# Fitting a nanobody to a DUF1413 domain

How does a binder grip a small nonpolar patch surrounded by charges? That is the problem posed by this site on a bacterial DUF1413 domain-containing protein, where a helix displays alanine, phenylalanine and isoleucine among lysines and glutamates, beside strands and a polar loop.

The target sequence: MDKKIESLLNKAIDETKRLPSGTTFRLTRLFEPNYLDQHLNKDERKELEAAYFIAYKNGTIKDIEFKKGYMNNRSEYIKL

The starting nanobody: EVQLVESGGGLVQAGGSLRLSCVASGINVDKDILAWYRQPPGNERDWVATIFGSLIQYADSVKGRFTVSRDNAKNTLYLQMNSLEPEDTATYYCWDFWDDIWGQGTLVTVSS

Here is the predicted structure of the unmutated complex.
């Protein structure tokens, strides 16, 4: 994993710990508004999203759940 | 427009093997985050595996028995399922993370 992506992943994990219970979010909410779009190209953004999702599935990130969207709502994480 | 079509489900005896396919359009299977999920009868969808480039992660319940692969020329994701158990009985879905699109699913029934 690229060191830039690893650093951003670690920041995202830390920010996840600070979220209040019941918060719904996607990765972008863990950073300053538009930060990821301004600093990552498309491939880097996909790599970070994949790394976060994998960390969630393997138990590295605790106390969140990924909820499938219902009807027209997008799938999002929820802080438990 | 992203579409995912699963196939390859069927009835198989315990200990058997089956390979599922997910044909994609509107995305490239080698450049997007894709996953397999399954929904056992009367239960919620469970994550099975995720693939992005060379990154692959499996659920603990399928590690060593299931293998994800892809054929970029056919734009197809595969799930090779070996040593099947009755608990693997489910409708299997492929899923595209970016567009949040699911296929229609393919039923796998494992008899004892």
């Amino acid at each position: 994993m690229d060191k830039k992506i690893e650093s951003l992943l670690n920041k995202a994990i830390d920010e996840t710990k600070r979220l209040p219970s019941g918060t719904t979010f996607r990765l972008t909410r863990l950073f300053e508004p538009n930060y990821l779009d301004q600093h990552l190209n498309k491939d880097e953004r996909k790599e970070l999203e994949a790394a976060y999702f994998i960390a969630y599935k393997n138990g590295t990130i605790k106390d969140i759940e990924f909820k499938k969207g219902y009807m027209n709502n997008r799938s999002e994480y929820i802080k438990l | 427009e992203v579409q995912l079509v699963e196939s390859g489900g069927g009835l198989v005896q315990a200990g058997g093997s089956l390979r599922l396919s997910c044909v994609a359009s509107g995305i490239n299977v080698d450049k997007d985050i894709l996953a397999w999920y399954r929904q056992p009868p009367g239960n919620e969808r469970d994550w099975v595996a995720t693939i992005f480039g060379s990154l692959i992660q499996y659920a603990d319940s399928v590690k060593g028995r299931f293998t994800v692969s892809r054929d970029n020329a056919k734009n197809t994701l595969y799930l090779q399922m070996n040593s099947l158990e009755p608990e693997d009985t489910a409708t299997y879905y492929c899923w595209d993370f970016w567009d949040d699109i699911w296929g229609q699913g393919t039923l796998v029934t494992v008899s004892s």

Every structure and outcome here is a model's prediction, plausible but unverified by experiment. Nanobody residues are numbered sequentially, without an antibody scheme. All substitutions are in the binder, and each trial builds on the running best, which changes only when a variant improves on it.

## CDR3 and CDR2 against the helix

The starting design has no reliable pose, so Phe97 in CDR3 has no contacts to describe. Does Phe97 to Leu raise, lower or preserve binding? It is predicted to raise it, and Leu97 is carried forward. A pose emerges with the leucine against target Phe53, suggesting that a smaller, flexible hydrophobe fits more easily in this design.

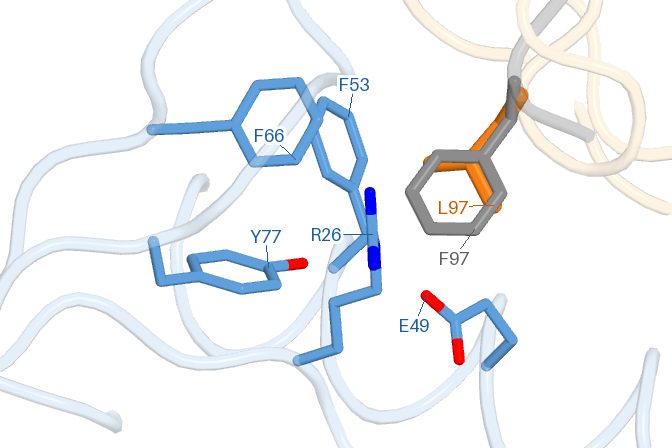
Phe97 to Leu near target Glu49, Phe53 and Phe66, with the old side chain gray, the new one orange and target residues blue. In every panel, a dashed line is a polar contact in that particular model; a bond that most other predictions lack is treated as absent in the text.

Leu55 in CDR2 rests on target Ile54, and Trp98 in CDR3 on target Arg45 and Lys46. Is a variant with Leu55 to Ile and Trp98 to Gln worse than the running best? Yes, it is predicted to be worse. No dependable pose remains. Losing a broad ring against those long side chains may matter, but either substitution could be responsible.

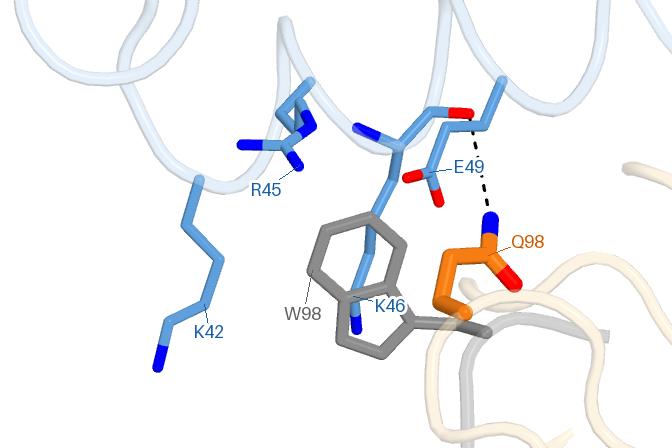
Trp98 to Gln near target Lys42, Arg45, Lys46 and Glu49.

Thr50 in CDR2 touches target Phe53 and Ile54, while Leu97 meets the same Phe53. Do Thr50 to Trp and Leu97 to Phe make the binder stick better? No, modelled binding becomes far worse. The binder cannot be placed with confidence, perhaps because two enlarged side chains crowd one patch.

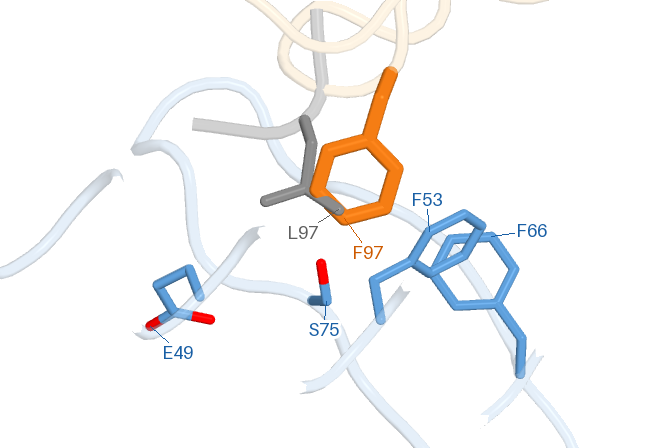
Leu97 to Phe near target Glu49, Phe53, Phe66 and Ser75.

Phe52 in CDR2 lies against target Glu47 and Ala50, and Trp98 against target Arg45 and Lys46. Does binding improve with Phe52 to Tyr and Trp98 to Phe? Yes, predicted binding goes up greatly, and both are kept. Tyr52 covers target Ala50 and Ile54, while Phe98 adds target Lys42 and Glu49 to the old contacts.

Binder Glu44 also gains a salt bridge to target Lys67, and binder Gln57 a hydrogen bond to the target's Ile54 backbone, although binder Arg45 nears the like-charged target Lys68. The rings seem to seat the binder better, but this trial cannot divide the credit.

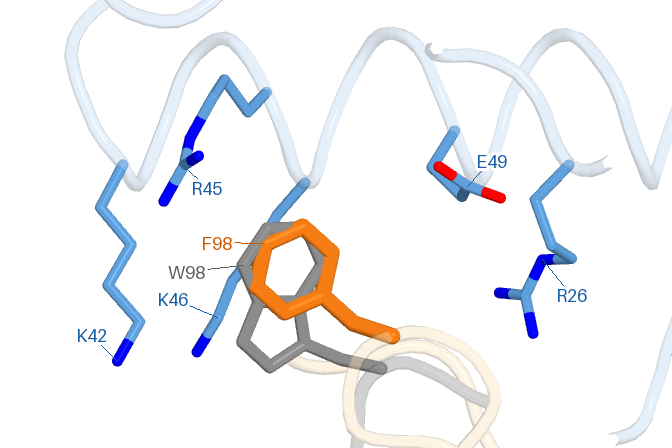
Trp98 to Phe near target Lys42, Arg45, Lys46 and Glu49.

Phe98 now spans target Lys42, Arg45, Lys46 and Glu49. How does Phe98 to Leu rate? It is most likely harmful, by the prediction. Leucine retains only target Lys46 and Glu49, so a flat ring probably covers the carbon stems of these charged residues better.

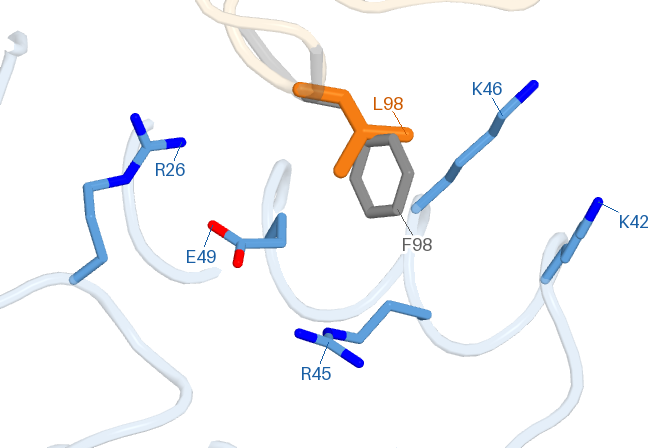
Phe98 to Leu near target Lys42, Arg45, Lys46 and Glu49.

## The nonpolar patch and the Ser75 loop

Ile33 in CDR1 contacts target Ala50 and Phe53, and Tyr52 covers target Ala50 and Ile54. What do Ile33 to Trp and Tyr52 to Gln do to binding? They are predicted to lower it sharply. The pose becomes uncertain, which could reflect crowding at 33, lost ring packing at 52, or both.

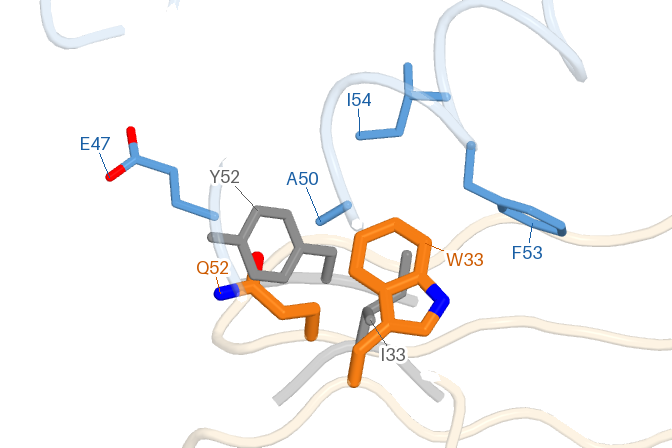
Ile33 to Trp and Tyr52 to Gln near target Glu47, Ala50, Phe53 and Ile54.

Ile33 still sits on target Ala50 and Phe53. Is Ile33 to Gly, made alone, worse than the running best? Yes, far worse in the model. No convincing pose is found. Glycine removes the side chain and loosens the backbone, so isoleucine probably supplies useful packing or holds the loop in shape.

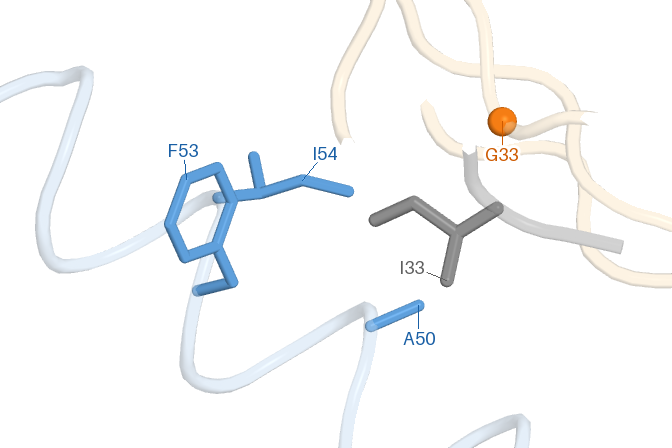
Ile33 to Gly near target Ala50, Phe53 and Ile54.

Asp100 in CDR3 packs against target Ser75 and hydrogen-bonds to its side chain and backbone, while Tyr52 lies on target Ala50 and Ile54. Would Tyr52 to Val with Asp100 to Glu give a better grip? No, the expected grip is much weaker. The binder has no settled placement. Valine offers less surface, and glutamate may overshoot the serine.

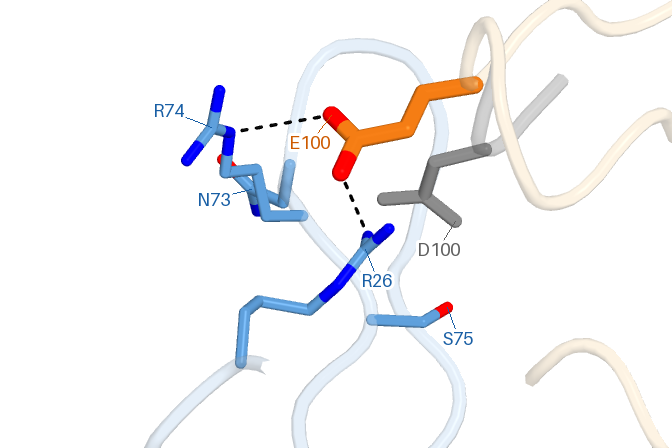
Asp100 to Glu near target Arg26, Asn73, Arg74 and Ser75.

Ile33 touches target Ala50 and Phe53, Gln57 in CDR2 packs on target Ile54 and bonds to its backbone, and Asp100 holds target Ser75. Do Ile33 to Tyr, Gln57 to Phe and Asp100 to Trp help? No, the variant is predicted to bind far worse. Its pose is unreliable, possibly because so much added bulk cannot fit.

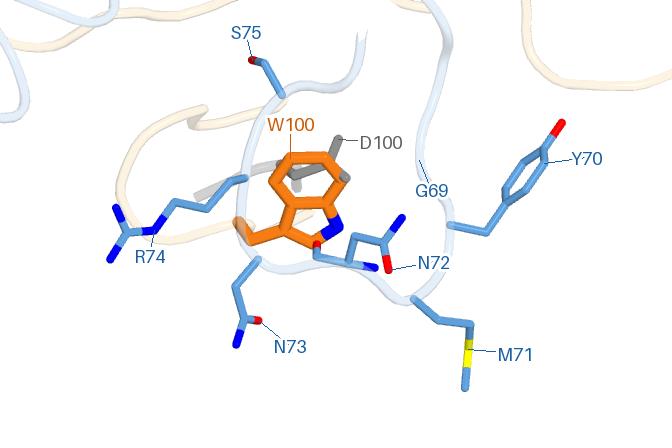
Asp100 to Trp beside the target stretch from Gly69 to Ser75.

In CDR2, Thr50 meets target Phe53, Tyr52 meets target Ala50 and Ile54, and Leu55 also meets that isoleucine. How should Thr50 to Ile, Tyr52 to Gln and Leu55 to Ile be rated together? They are most likely very harmful, the model says. No clear pose survives. Losing the ring at 52 is a recurring suspect, though it is not isolated here.

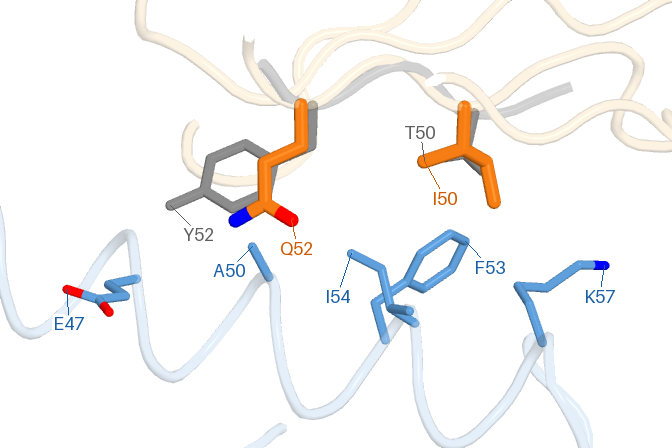
Tyr52 to Gln and Thr50 to Ile near target Ala50, Phe53, Ile54 and Lys57.

Tyr52 packs against target Ala50 and Ile54. Does Tyr52 to Phe, which removes only a hydroxyl, raise, lower or preserve binding? It lowers predicted binding greatly. The ring now touches target Lys46, Glu47 and Ala50, binder Glu44 loses its salt bridge, and Phe98 leaves target Lys42. Tyrosine therefore seems to have contributed to the earlier gain, although no hydrogen bond from its hydroxyl appears to explain why.

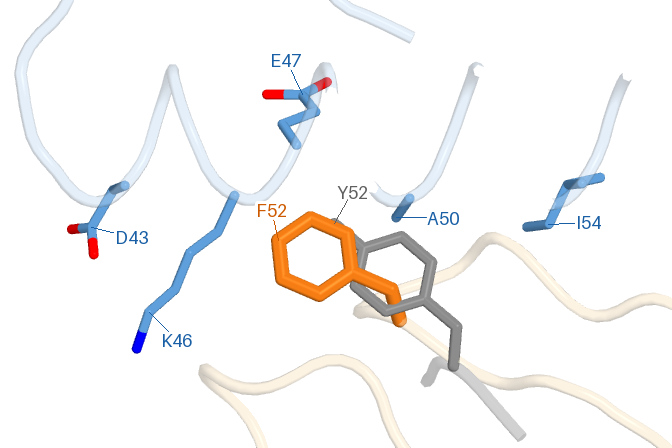
Tyr52 to Phe near target Lys46, Glu47, Ala50 and Ile54.

## Lys46 and the target's aromatic pair

Asp32 in CDR1 forms a salt bridge with target Lys46, and Thr50 rests on target Phe53. Is the variant with Asp32 to Glu and Thr50 to Asp worse than the running best? Yes, it is computed to be much worse. Glu32 keeps the bridge, but Asp50 only grazes target Phe53 and Lys57. Binder Gln57 lets go of target Ile54, while binder Tyr37 reaches target Lys68. A charge beside the nonpolar patch is the likelier cause, though it is not tested alone.

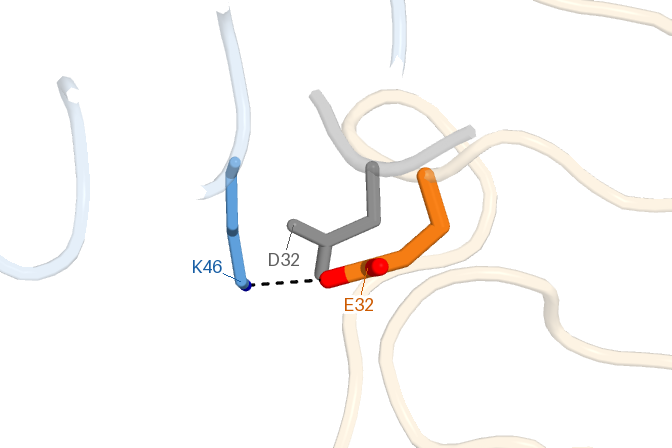
Asp32 to Glu beside target Lys46.

Trp95 in CDR3 lies against target Phe53 and Phe66. Does Trp95 to Lys make the binder stick better? No, predicted binding is far poorer. There is no trustworthy pose, probably because a flexible, charged chain cannot replace a broad ring against these phenylalanines.

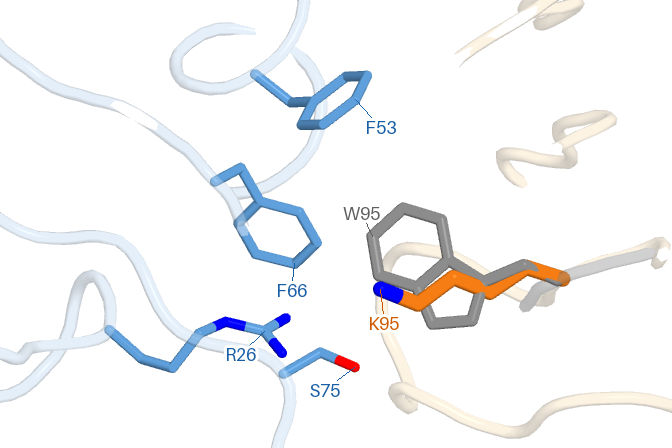
Trp95 to Lys, laid onto the earlier design's pose, near target Arg26, Phe53, Phe66 and Ser75.

Asp32 pairs with target Lys46, and Asp100 hydrogen-bonds to target Ser75. Do Asp32 to Gly and Asp100 to Asn improve binding? No, modelled binding falls steeply. The pose is again undefined. Both substitutions remove a negative charge facing a basic part of the target, which may explain the loss.

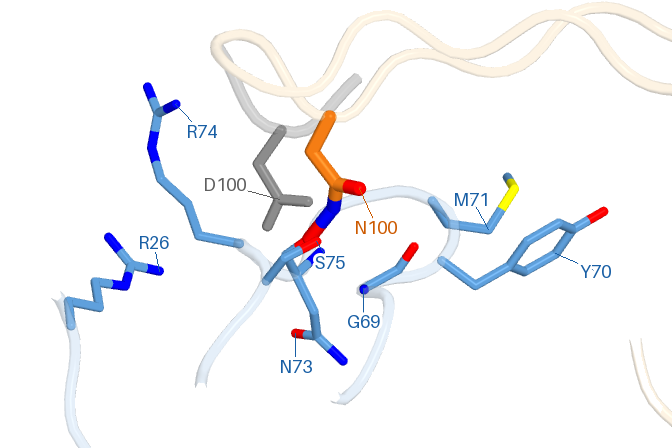
Asp100 to Asn near target Arg26, Asn73, Arg74 and Ser75.

Lys31 in CDR1 has no steady target contact, and Gln57 holds target Ile54. Leu97 packs on target Glu49 and Phe53 and makes a backbone hydrogen bond to target Arg26. How do Lys31 to Asp, Gln57 to Gly and Leu97 to Phe rate? They are most likely very beneficial, by the prediction, and all are carried forward.

The pose shifts. Asp31 gains a salt bridge and a backbone hydrogen bond to target Lys46, despite nearby target Asp43. Gly57 scarcely reaches target Ile54, and Phe97 nestles against target Phe53, Phe66 and Ser75. Binder Ile33, Thr50 and Tyr52 gain target Glu49, Ile54 and Lys46 respectively, while binder Asp32 and Glu44 lose their salt bridges. The shift may make room for a phenylalanine that fared poorly before, but no single substitution can claim the gain.

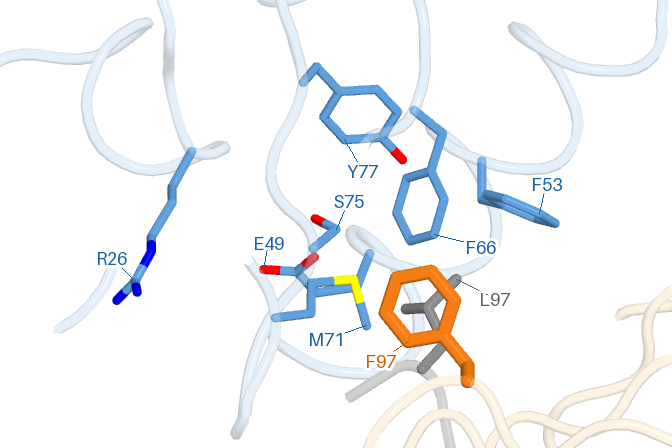
Leu97 to Phe near target Glu49, Phe53, Phe66 and Ser75.

## Around Phe66 and along the helix

Phe97 contacts target Phe53, Phe66 and Ser75. Which way does Phe97 to Ser move binding? It lowers it greatly in the model. Serine hydrogen-bonds to target Asn73, Phe98 moves from target Lys46 to Asn72 and Asn73, and Trp95 loses target Phe53. The new polar contacts apparently cannot repay the lost packing.

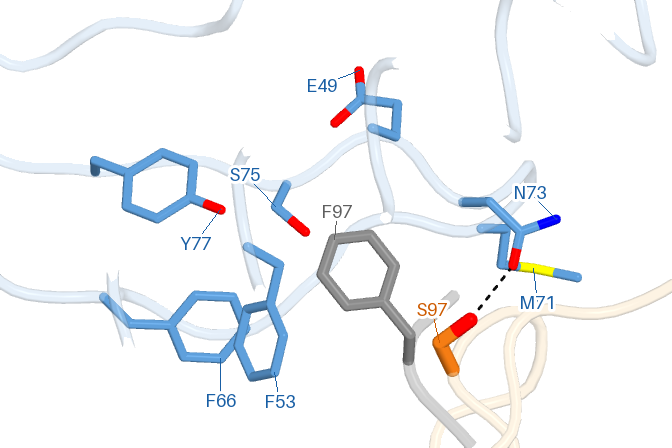
Phe97 to Ser near target Phe53, Phe66, Asn73 and Ser75.

Leu55 covers target Ala50, Ala51 and Ile54, and Phe97 meets target Phe53, Phe66 and Ser75. Is a variant with Leu55 to Tyr and Phe97 to Ile worse than the running best? Yes, it is predicted to be worse. Tyr55 reaches target Met1, Ile5 and Glu47 and bonds to the target's Asp2 backbone, while Ile97 keeps only the phenylalanines. Tyr52 loses target Ala50, and Phe98 loses target Lys46. Weaker packing on the helix may outweigh the new contacts.

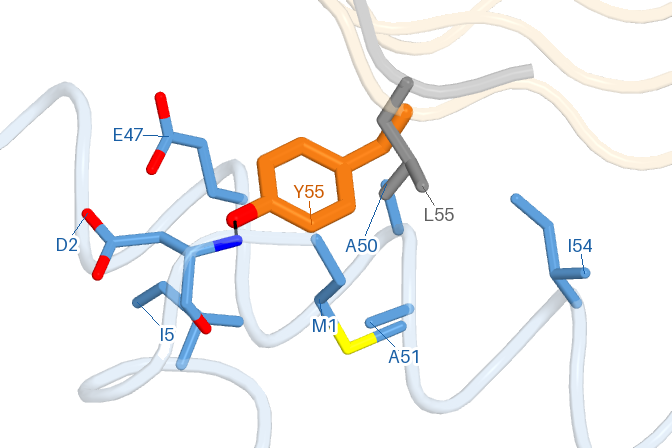
Leu55 to Tyr near target Met1, Asp2, Ile5, Glu47 and Ile54.

Phe97 remains against target Phe53, Phe66 and Ser75. Does Phe97 to Val give a better grip? No, expected binding is worse. Valine only brushes target Phe66 and Gly69. Phe98 gains a backbone hydrogen bond with target Tyr70, but Asp100 leaves target Lys68. Valine is probably too short to fill the space in this pose.

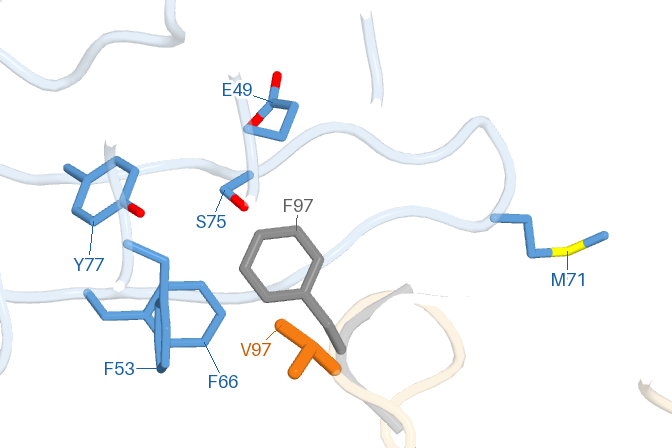
Phe97 to Val near target Phe53, Phe66 and Ser75.

## What this target wants

The best design overall carries Lys31 to Asp, Phe52 to Tyr, Gln57 to Gly and Trp98 to Phe, with position 97 back at phenylalanine. Its modelled interface is confident, and it is predicted to bind far better than the start.

Its sequence: EVQLVESGGGLVQAGGSLRLSCVASGINVDDDILAWYRQPPGNERDWVATIYGSLIGYADSVKGRFTVSRDNAKNTLYLQMNSLEPEDTATYYCWDFFDDIWGQGTLVTVSS

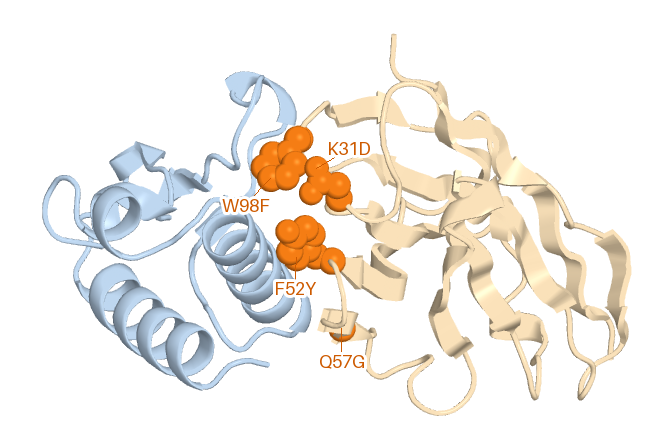
The whole final complex, with the target pale blue, the binder pale orange and side chains that differ from the start as orange spheres.

The predictions favor aromatic rings against target Phe53 and Phe66, supplied by Trp95 and Phe97. The choice at 97 depends on context, since leucine does better in the starting design.

Along the target helix, they favor Ile33 on Glu49 and Ala50, and tyrosine at 52 across Lys46, Glu47 and Ala50. Binder Thr50, Leu55 and framework Trp47 gather around target Ile54, though none is tested alone.

At the charged rim, the favored design sets Asp31 and the ring of Phe98 against target Lys46. Phe98 also touches target Arg74, and Asp100 rests on target Lys68.

The predictions argue against a positive charge at 95, glycine at 33, leucine at 98 and small side chains at 97. More tentatively, they discourage bulky rings at 33 and 50 and an acid at 50. New hydrogen bonds appear to be a poor trade for lost packing on the nonpolar patch.